Target, the non-heme bromoperoxidase BpoC: MEITLKTGVTLSYDIFGDPDGRPVLLVPGQHQASLFTQMQVPYLTKRGHRVITFDHRGVPPSQETPPPYTMEGLAEDVAALIEQLDVGPCAIVGYSLGATIILELAVERPELLTRAVLVGVPWKPSALHRAIREDALERLRAGVVMPPVMEGIYRAMYLFGPRALNRDAFIGPYLEGLRGLAESGGHGALGHAEASASYDPDPERIAGITVPCLVVGMEHDIMSPYPLARELAKLIPECTYREIKNSGHAALLEKPTEVNMLLDEFLGGPAH

Starting minibinder, 70 residues: MTPIEKFLLRLRALYLFEEEGLTAEEVRRILRDYLRKRFRDKGASPDALEAAITDLDEFIDAIEKYLRDR

Modelled complex:
């Protein structure tokens, strides 16, 4: 399905599950919303949720718009989507970039949200994360393309935890597809990297968040180190912190059972 | 299907076998139903759907053999 937002972008979105179910909006990271479709969407729909997914601006089949992007602008797209679909106030789940977008949305438009889940939120960069991000910006601006296999292995090393990397049944399918996965990046990747690099939220604004939050960190997450996720959870007034052991950044794929149980526990509560 | 979609389906099959303990018949039914719905929603040809189901069935057979032989 397609919707033209009042922000001026046309987004591709999908709705799953019971049309009378409680709405849950899933906000993807820098990649397609298809990341959710095999693990989270089937679980949440089976639990009676009406699940909404979409692709961000710059991610086909959503409209590709020229950079620069800002976290504020990406949050405005999400706000417009909630309003124009008439699904607010709703529960919202964000992964990686999507979690940072939700953090900004919870600051600016709390009335749109009943509760928020932030999975692997890169709100504050470590030195390594900054270096990875600056390298990505430099390469994207220069039009430099890594060989597909080299880029795929490079990304796996910081996306997945050691147990997943050393498990052939897990990593084998990823490695088999590397040459075909090489079409990643390009159109919206620069804009998303710019939004991430320029985002420096004031801790006092975060301390003003009234939306109940769950922050999910992962033990081996290189992109969003769990100590920084715990720091965020301490700043948010009504916040639960949970940590998934033996997982890298891609817990949605590495530990889908644990992620889904945390989502069910937090989203299914009767008081919410 | 795109390479990312194939990767995610393969992980789903592995999850259904190992984490939910489903039979190969149950895994095939679940994932074939997903493909039929997805291809119907996209207006894809019957030939495109049949090719995707064939690829899926071959992958499920390979996972089943891997798990049996380990």
């Amino acid at each position: 399905m397609e919707i033209t937002l009042k922000t001026g972008v046309t987004l591709s979105y999908d709705i799953f599950g019971d049309p009378d179910g409680r709405p849950v909006l899933l906000v993807p990271g820098q990649h397609q919303a298809s990341l959710f479709t095999q693990m989270q969407v089937p679980y949440l729909t089976k639990r009676g949720h009406r699940v909404i997914t979409f692709d961000h601006r710059g991610v086909p089949p959503s409209q590709e718009t020229p950079p620069p992007y800002t976290m504020e602008g990406l949050a405005e797209d999400v706000a417009a989507l909630i309003e124009q679909l008439d699904v607010g106030p709703c529960a919202i789940v964000g992964y990686s970039l999507g979690a940072t977008i939700i953090l900004e949305l919870a600051v600016e438009r709390p009335e749109l949200l009943t509760r928020a889940v932030l999975v692997g939120v890169p709100w504050k960069p470590s030195a390594l994360h900054r270096a990875i991000r600056e390298d990505a910006l430099e390469r994207l601006r220069a039009g430099v393309v890594m060989p597909p296999v080299m880029e795929g292995i490079y990304r796996a090393m910081y996306l997945f935890g050691p147990r997943a990397l050393n498990r052939d049944a897990f990593i084998g399918p990823y490695l088999e597809g590397l040459r075909g996965l090489a079409e990643s990046g390009g159109h919206g990747a620069l804009g998303h990297a710019e939004a991430s690099a320029s985002y420096d939220p004031d801790p006092e604004r975060i301390a003003g968040i009234t939306v109940p939050c769950l922050v999910v960190g992962m033990e081996h997450d290189i992109m969003s180190p769990y100590p920084l996720a715990r720091e965020l959870a301490k700043l948010i007034p009504e916040c639960t912190y949970r940590e998934i052991k033996n997982s890298g950044h891609a817990a949605l794929l590495e530990k889908p059972t644990e992620v889904n149980m945390l989502l069910d526990e937090f989203l299914g509560g009767p008081a919410h | 299907m795109t390479p990312i979609e194939k990767f995610l389906l393969r992980l789903r099959a592995l999850y259904l076998f190992e984490e939910e303990g489903l039979t190969a018949e149950e895994v095939r039914r679940i994932l074939r139903d997903y493909l039929r719905k997805r291809f119907r929603d996209k207006g894809a040809s019957p030939d495109a759907l049949e090719a995707a189901i064939t690829d899926l069935d071959e992958f499920i057979d390979a996972i089943e053999k891997y798990l049996r032989d380990r």

The site was largely helical, with a hydrophobic patch around target L35, F170, Y174 and L253 and polar Q38, R167 and E176 at its edges. The binder lay across it with helix 1, while helices 2 and 3 contributed Y34 and Y66. All structures and binding outcomes here were computed, not measured.

## Step 1: L11A+D41R+A62R

Checked in silico, L11A+D41R+A62R looked like an upgrade. In helix 1, L11 had rested on target F170 and L253; alanine only grazed M39 and F170. Binder F7 gained F160 and F170, and binder L14 also reached F170, so the smaller residue may have let its neighbours settle closer. In helix 3, R62 formed a new salt bridge with target E176, while position 41 still had no lasting contact. The three shared the credit and entered the incumbent, the best design so far.

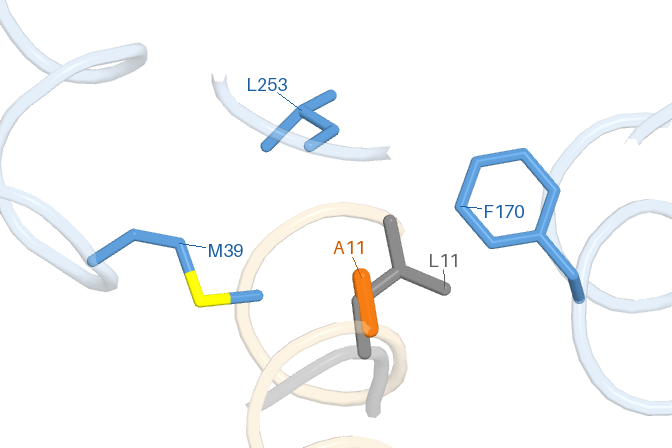
L11A near target M39, F170 and L253, with the old side chain gray, the new one orange and target residues blue. In every panel, a dashed line is a polar contact in that particular model; the discussion ignores those that don't recur across predictions.

## Step 2: L9H+Y15L

Carrying L9H+Y15L, the modelled complex appeared far less stable than the incumbent. Binder L9 had only brushed target Q38, whereas Y15 had lain against M39 and P256. The variant could not be placed reliably, so its contacts were unknown. Losing the broad aromatic ring was a plausible cause, though not separable from L9H.

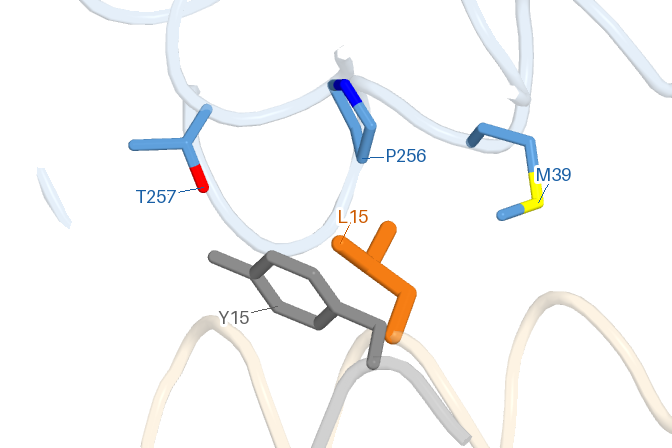
Y15L beside target M39, P256 and T257.

## Step 3: R12E+L14I+Y66K

R12E+L14I+Y66K gave what was likely a far poorer binder than the incumbent. Binder R12 had hydrogen-bonded to the backbone of target Q38 and leaned on M39 and P42; L14 had covered A169 and F170, and Y66 had touched A169. No trustworthy pose emerged. Glutamate cannot donate arginine's hydrogen bond, but any of the three substitutions could have contributed.

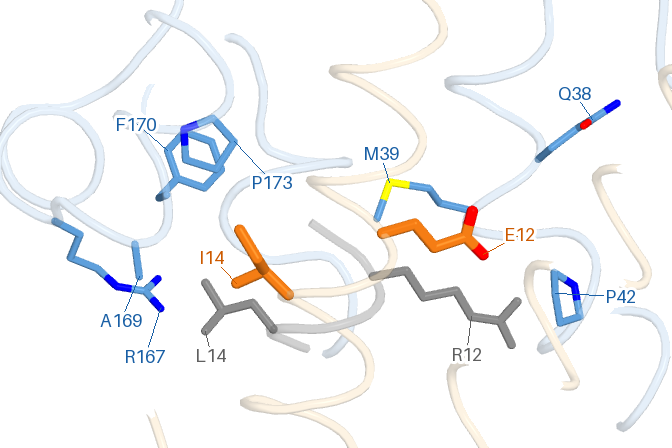
R12E and L14I with target Q38, M39, P42, A169 and F170.

## Step 4: L8V+L14P+Y66W

L8V+L14P+Y66W was predicted to reduce affinity sharply. Binder L8 had spanned target S34, L35 and L253; the shorter valine reached only L35 and Q38. P14 kept A169 and F170, but proline lacks the backbone NH that a helix needs and may have distorted helix 1. Consistent with that, binder F7 lost F160 and F170. New backbone hydrogen bonds to Q38 and W66's contact with D168 evidently did not compensate.

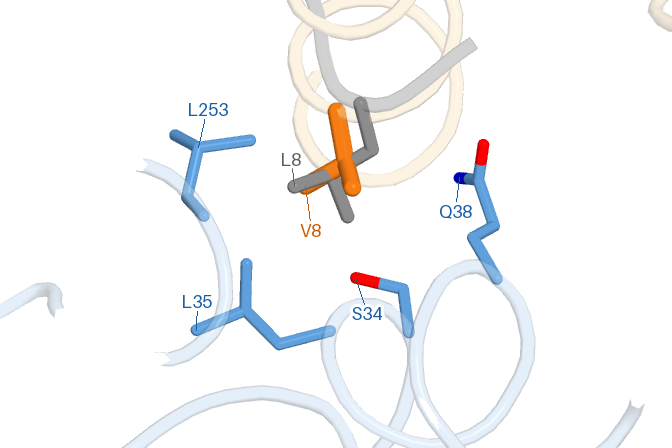
L8V among target S34, L35, Q38 and L253.

## Step 5: L8S+R62M

In the model, the L8S+R62M variant engaged the target less strongly than the incumbent did. Serine gave up all of leucine's partners and touched only target Q38. Methionine still lay against target E176 but, being uncharged, could not keep the salt bridge. Either loss could explain the decline.

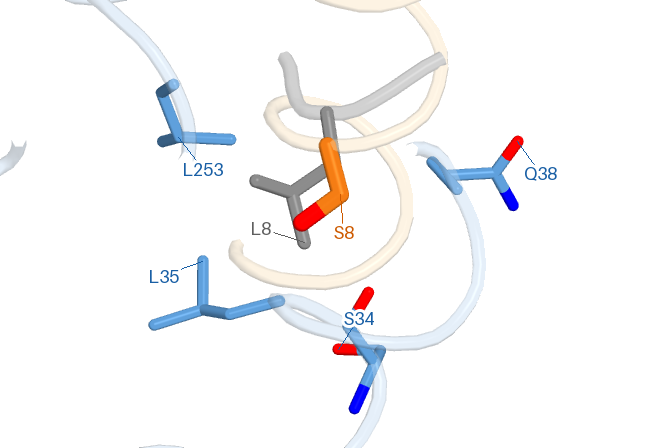
L8S with target S34, L35, Q38 and L253.

## Step 6: R10S+R70E

R10S+R70E improved predicted binding. Serine kept position 10's contact with target P173 but gave up the salt bridge to E176, which binder R62 could also supply. In the binder's terminal loop, R70 had held no stable contact, whereas E70 paired with target R167. Swapping a like charge for an opposite one probably helped, although it was not tested alone. Binder L14 also gained R167, E19 hydrogen-bonded to T257, and Y66 reached D168. Both substitutions joined the incumbent.

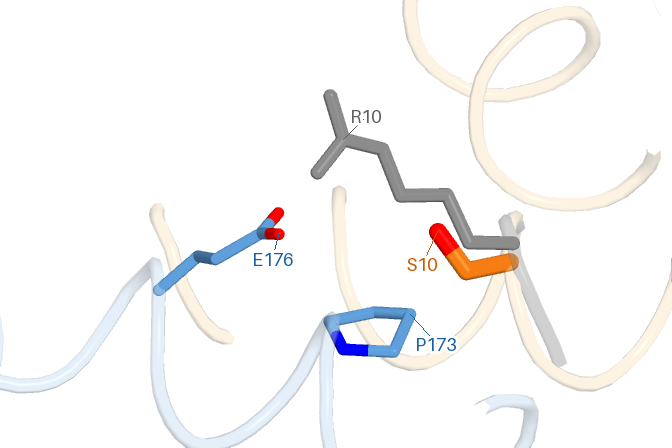
R10S beside target P173 and E176.

## Step 7: E19Y+Y66R+E70Y

Evaluated computationally, E19Y+Y66R+E70Y looked like a downgrade. Y19 rested on target T257 without glutamate's hydrogen bond. Binder Y66 had by now stretched along target D168, A169, G172 and P173 and hydrogen-bonded to E176; arginine made that link a salt bridge but lost P173. Y70 abandoned R167 and merely skimmed N166. The new charge pair apparently did not cover these losses.

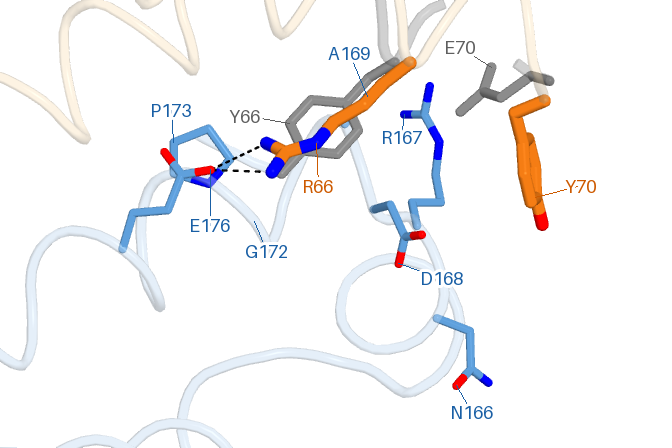
Y66R and E70Y with target N166, R167, D168, A169, G172, P173 and E176.

## Step 8: P3Q+L8Q+L9N

With P3Q+L8Q+L9N, the computed complex appeared much less stable than the incumbent. Q3 kept target G177 and L181 but lost G180. Q8 hydrogen-bonded to S34 and still touched L35, yet no longer reached L253. N9 gained a hydrogen bond to target Q38, while binder Y34 lost its own. Polar groups pay to shed water, so these new bonds were probably a poor trade for nonpolar packing.

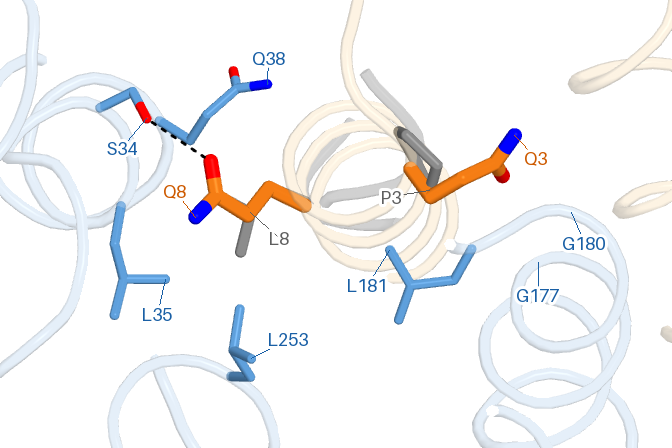
L8Q and P3Q with target S34, L35, L253, G177, G180 and L181.

## Step 9: Y66F+E70Y

Y66F+E70Y likely made a poorer binder than the incumbent. Without the hydroxyl, F66 lost the hydrogen bond to target E176, and it covered only D168 and A169. Y70 found no regular partner. Both variants carrying E70Y had forfeited the R167 salt bridge and fallen behind, but both had also replaced Y66, leaving the blame unresolved.

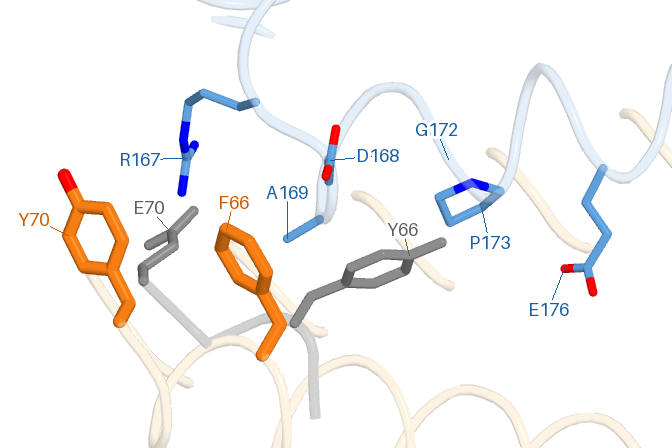
Y66F and E70Y near target R167, D168, A169 and E176.

## Step 10: L14E+Y15H

L14E+Y15H was expected to weaken affinity greatly. E14 formed a salt bridge with target R167 and kept A169, but lost F170, putting a charge beside the hydrophobic patch. H15 still touched M39 and P256, though with a smaller, more polar ring. The result suggested that this stretch of helix 1 needed nonpolar surface more than another charge pair.

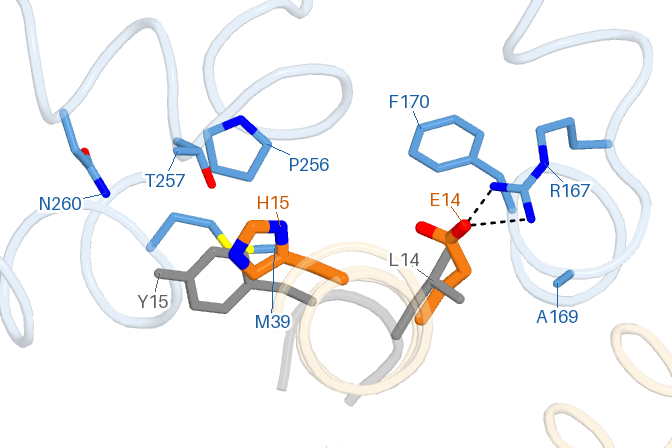
L14E and Y15H with target M39, R167, A169, F170 and P256.

## Step 11: I4T+R41Y+L67A

The I4T+R41Y+L67A variant was modelled as engaging the target less strongly than the incumbent. Binder I4 no longer had a persistent contact, and T4 made none. In helix 2, R41 had grazed target D14, I15 and F16, while tyrosine grazed M1 and D14. A67 lost leucine's faint touch on R167 and A169. These marginal contacts explained little, though binder L14, E19 and Y66 each lost a contact too.

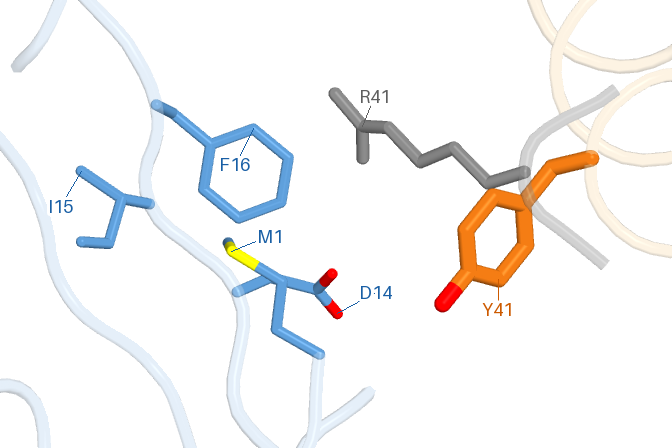
R41Y near target M1, D14, I15 and F16.

## Step 12: F7I+Y15F

F7I+Y15F impaired predicted binding. Binder F7 had nestled among target F160, F170, P173, Y174 and L253; isoleucine kept only F160 and Y174. The binder shifted, with P3 leaving target G177 and G180 and L8 leaving S34. Since F15 retained tyrosine's partners, the underfilled pocket at position 7 seemed the likelier cause.

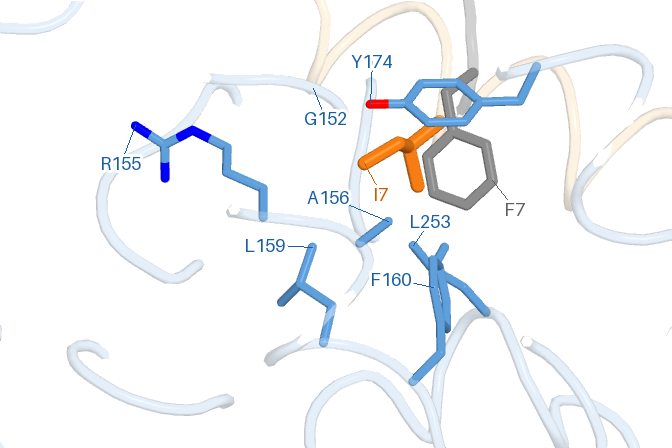
F7I with target F160, Y174 and L253, the old binder laid onto the new pose.

## Step 13: F7V+E18D

In silico, F7V+E18D looked like a step down. Valine touched only target Y174, and binder P3 lost G177. D18 preserved glutamate's salt bridge with target R167. As with isoleucine, a small branched side chain seemed unable to stand in for the phenyl ring.

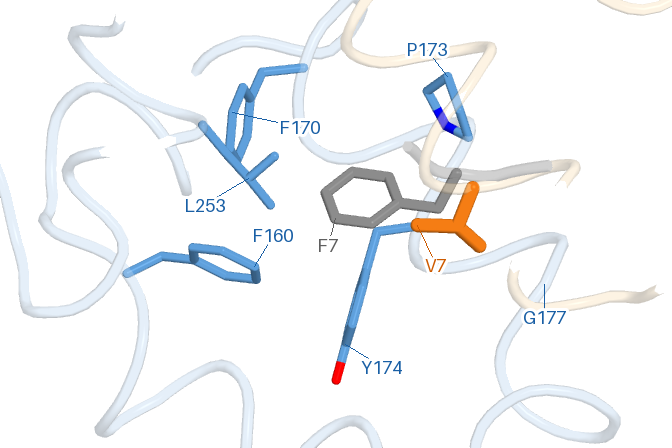
F7V among target F160, F170, P173, Y174 and L253.

## Step 14: E18D+L56A

Carrying E18D+L56A, the predicted complex appeared more stable than the incumbent. The shorter D18 still paired with target R167, and position 56 in helix 3 had no steady target contact before or after. Binder L67 settled onto A169, while E19 lost its hydrogen bond to T257. The contacts did not clearly explain the gain, but E18D's presence here pointed to F7V as the previous step's liability. Both substitutions were kept.

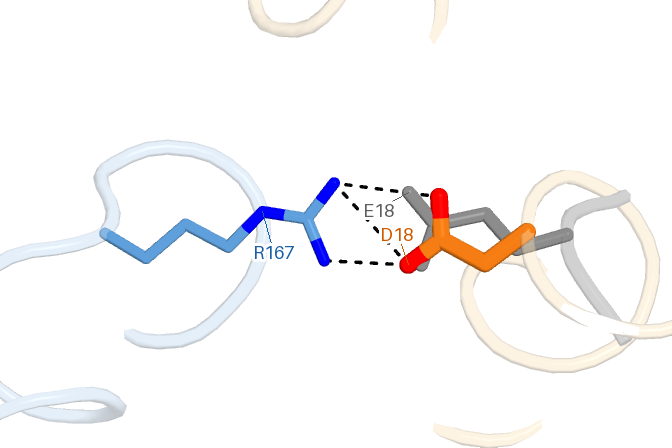
E18D beside target R167.

## What the target wants

The best design carried R10S+L11A+E18D+D41R+L56A+A62R+R70E. Its interface was confidently modelled, and it was predicted to bind far better than the start.

Final sequence: MTPIEKFLLSARALYLFDEEGLTAEEVRRILRDYLRKRFRRKGASPDALEAAITDADEFIDRIEKYLRDE

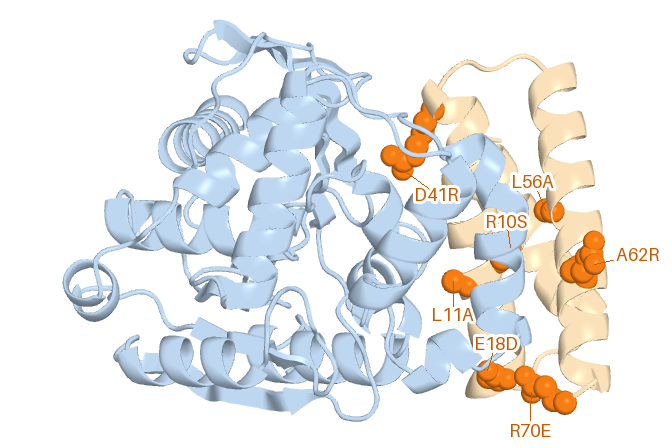
The final complex, target pale blue and binder pale orange, with side chains that differ from the start as orange spheres.

The predictions favored a nonpolar core on binder helix 1: an aromatic F7 in the pocket around target F160, F170 and Y174, L8 against L35 and L253, L14 over A169 and F170, and Y15 on M39 and P256. Small residues at binder positions 10 and 11 were compatible with it.

Around that core, they favored matched polar partners: acidic binder residues at 18 and 70 for target R167, R62 and the Y66 hydroxyl for target E176, and binder R12 and Y34 hydrogen-bonding to target Q38.

They disfavored variants that shrank binder F7 or L8, put polar groups at 8 or 14, introduced proline mid-helix, or dropped the salt bridges at 62 and 70. New hydrogen bonds and charge pairs did not rescue designs that had lost core packing. Because every step combined substitutions, these preferences remained inferences about individual positions.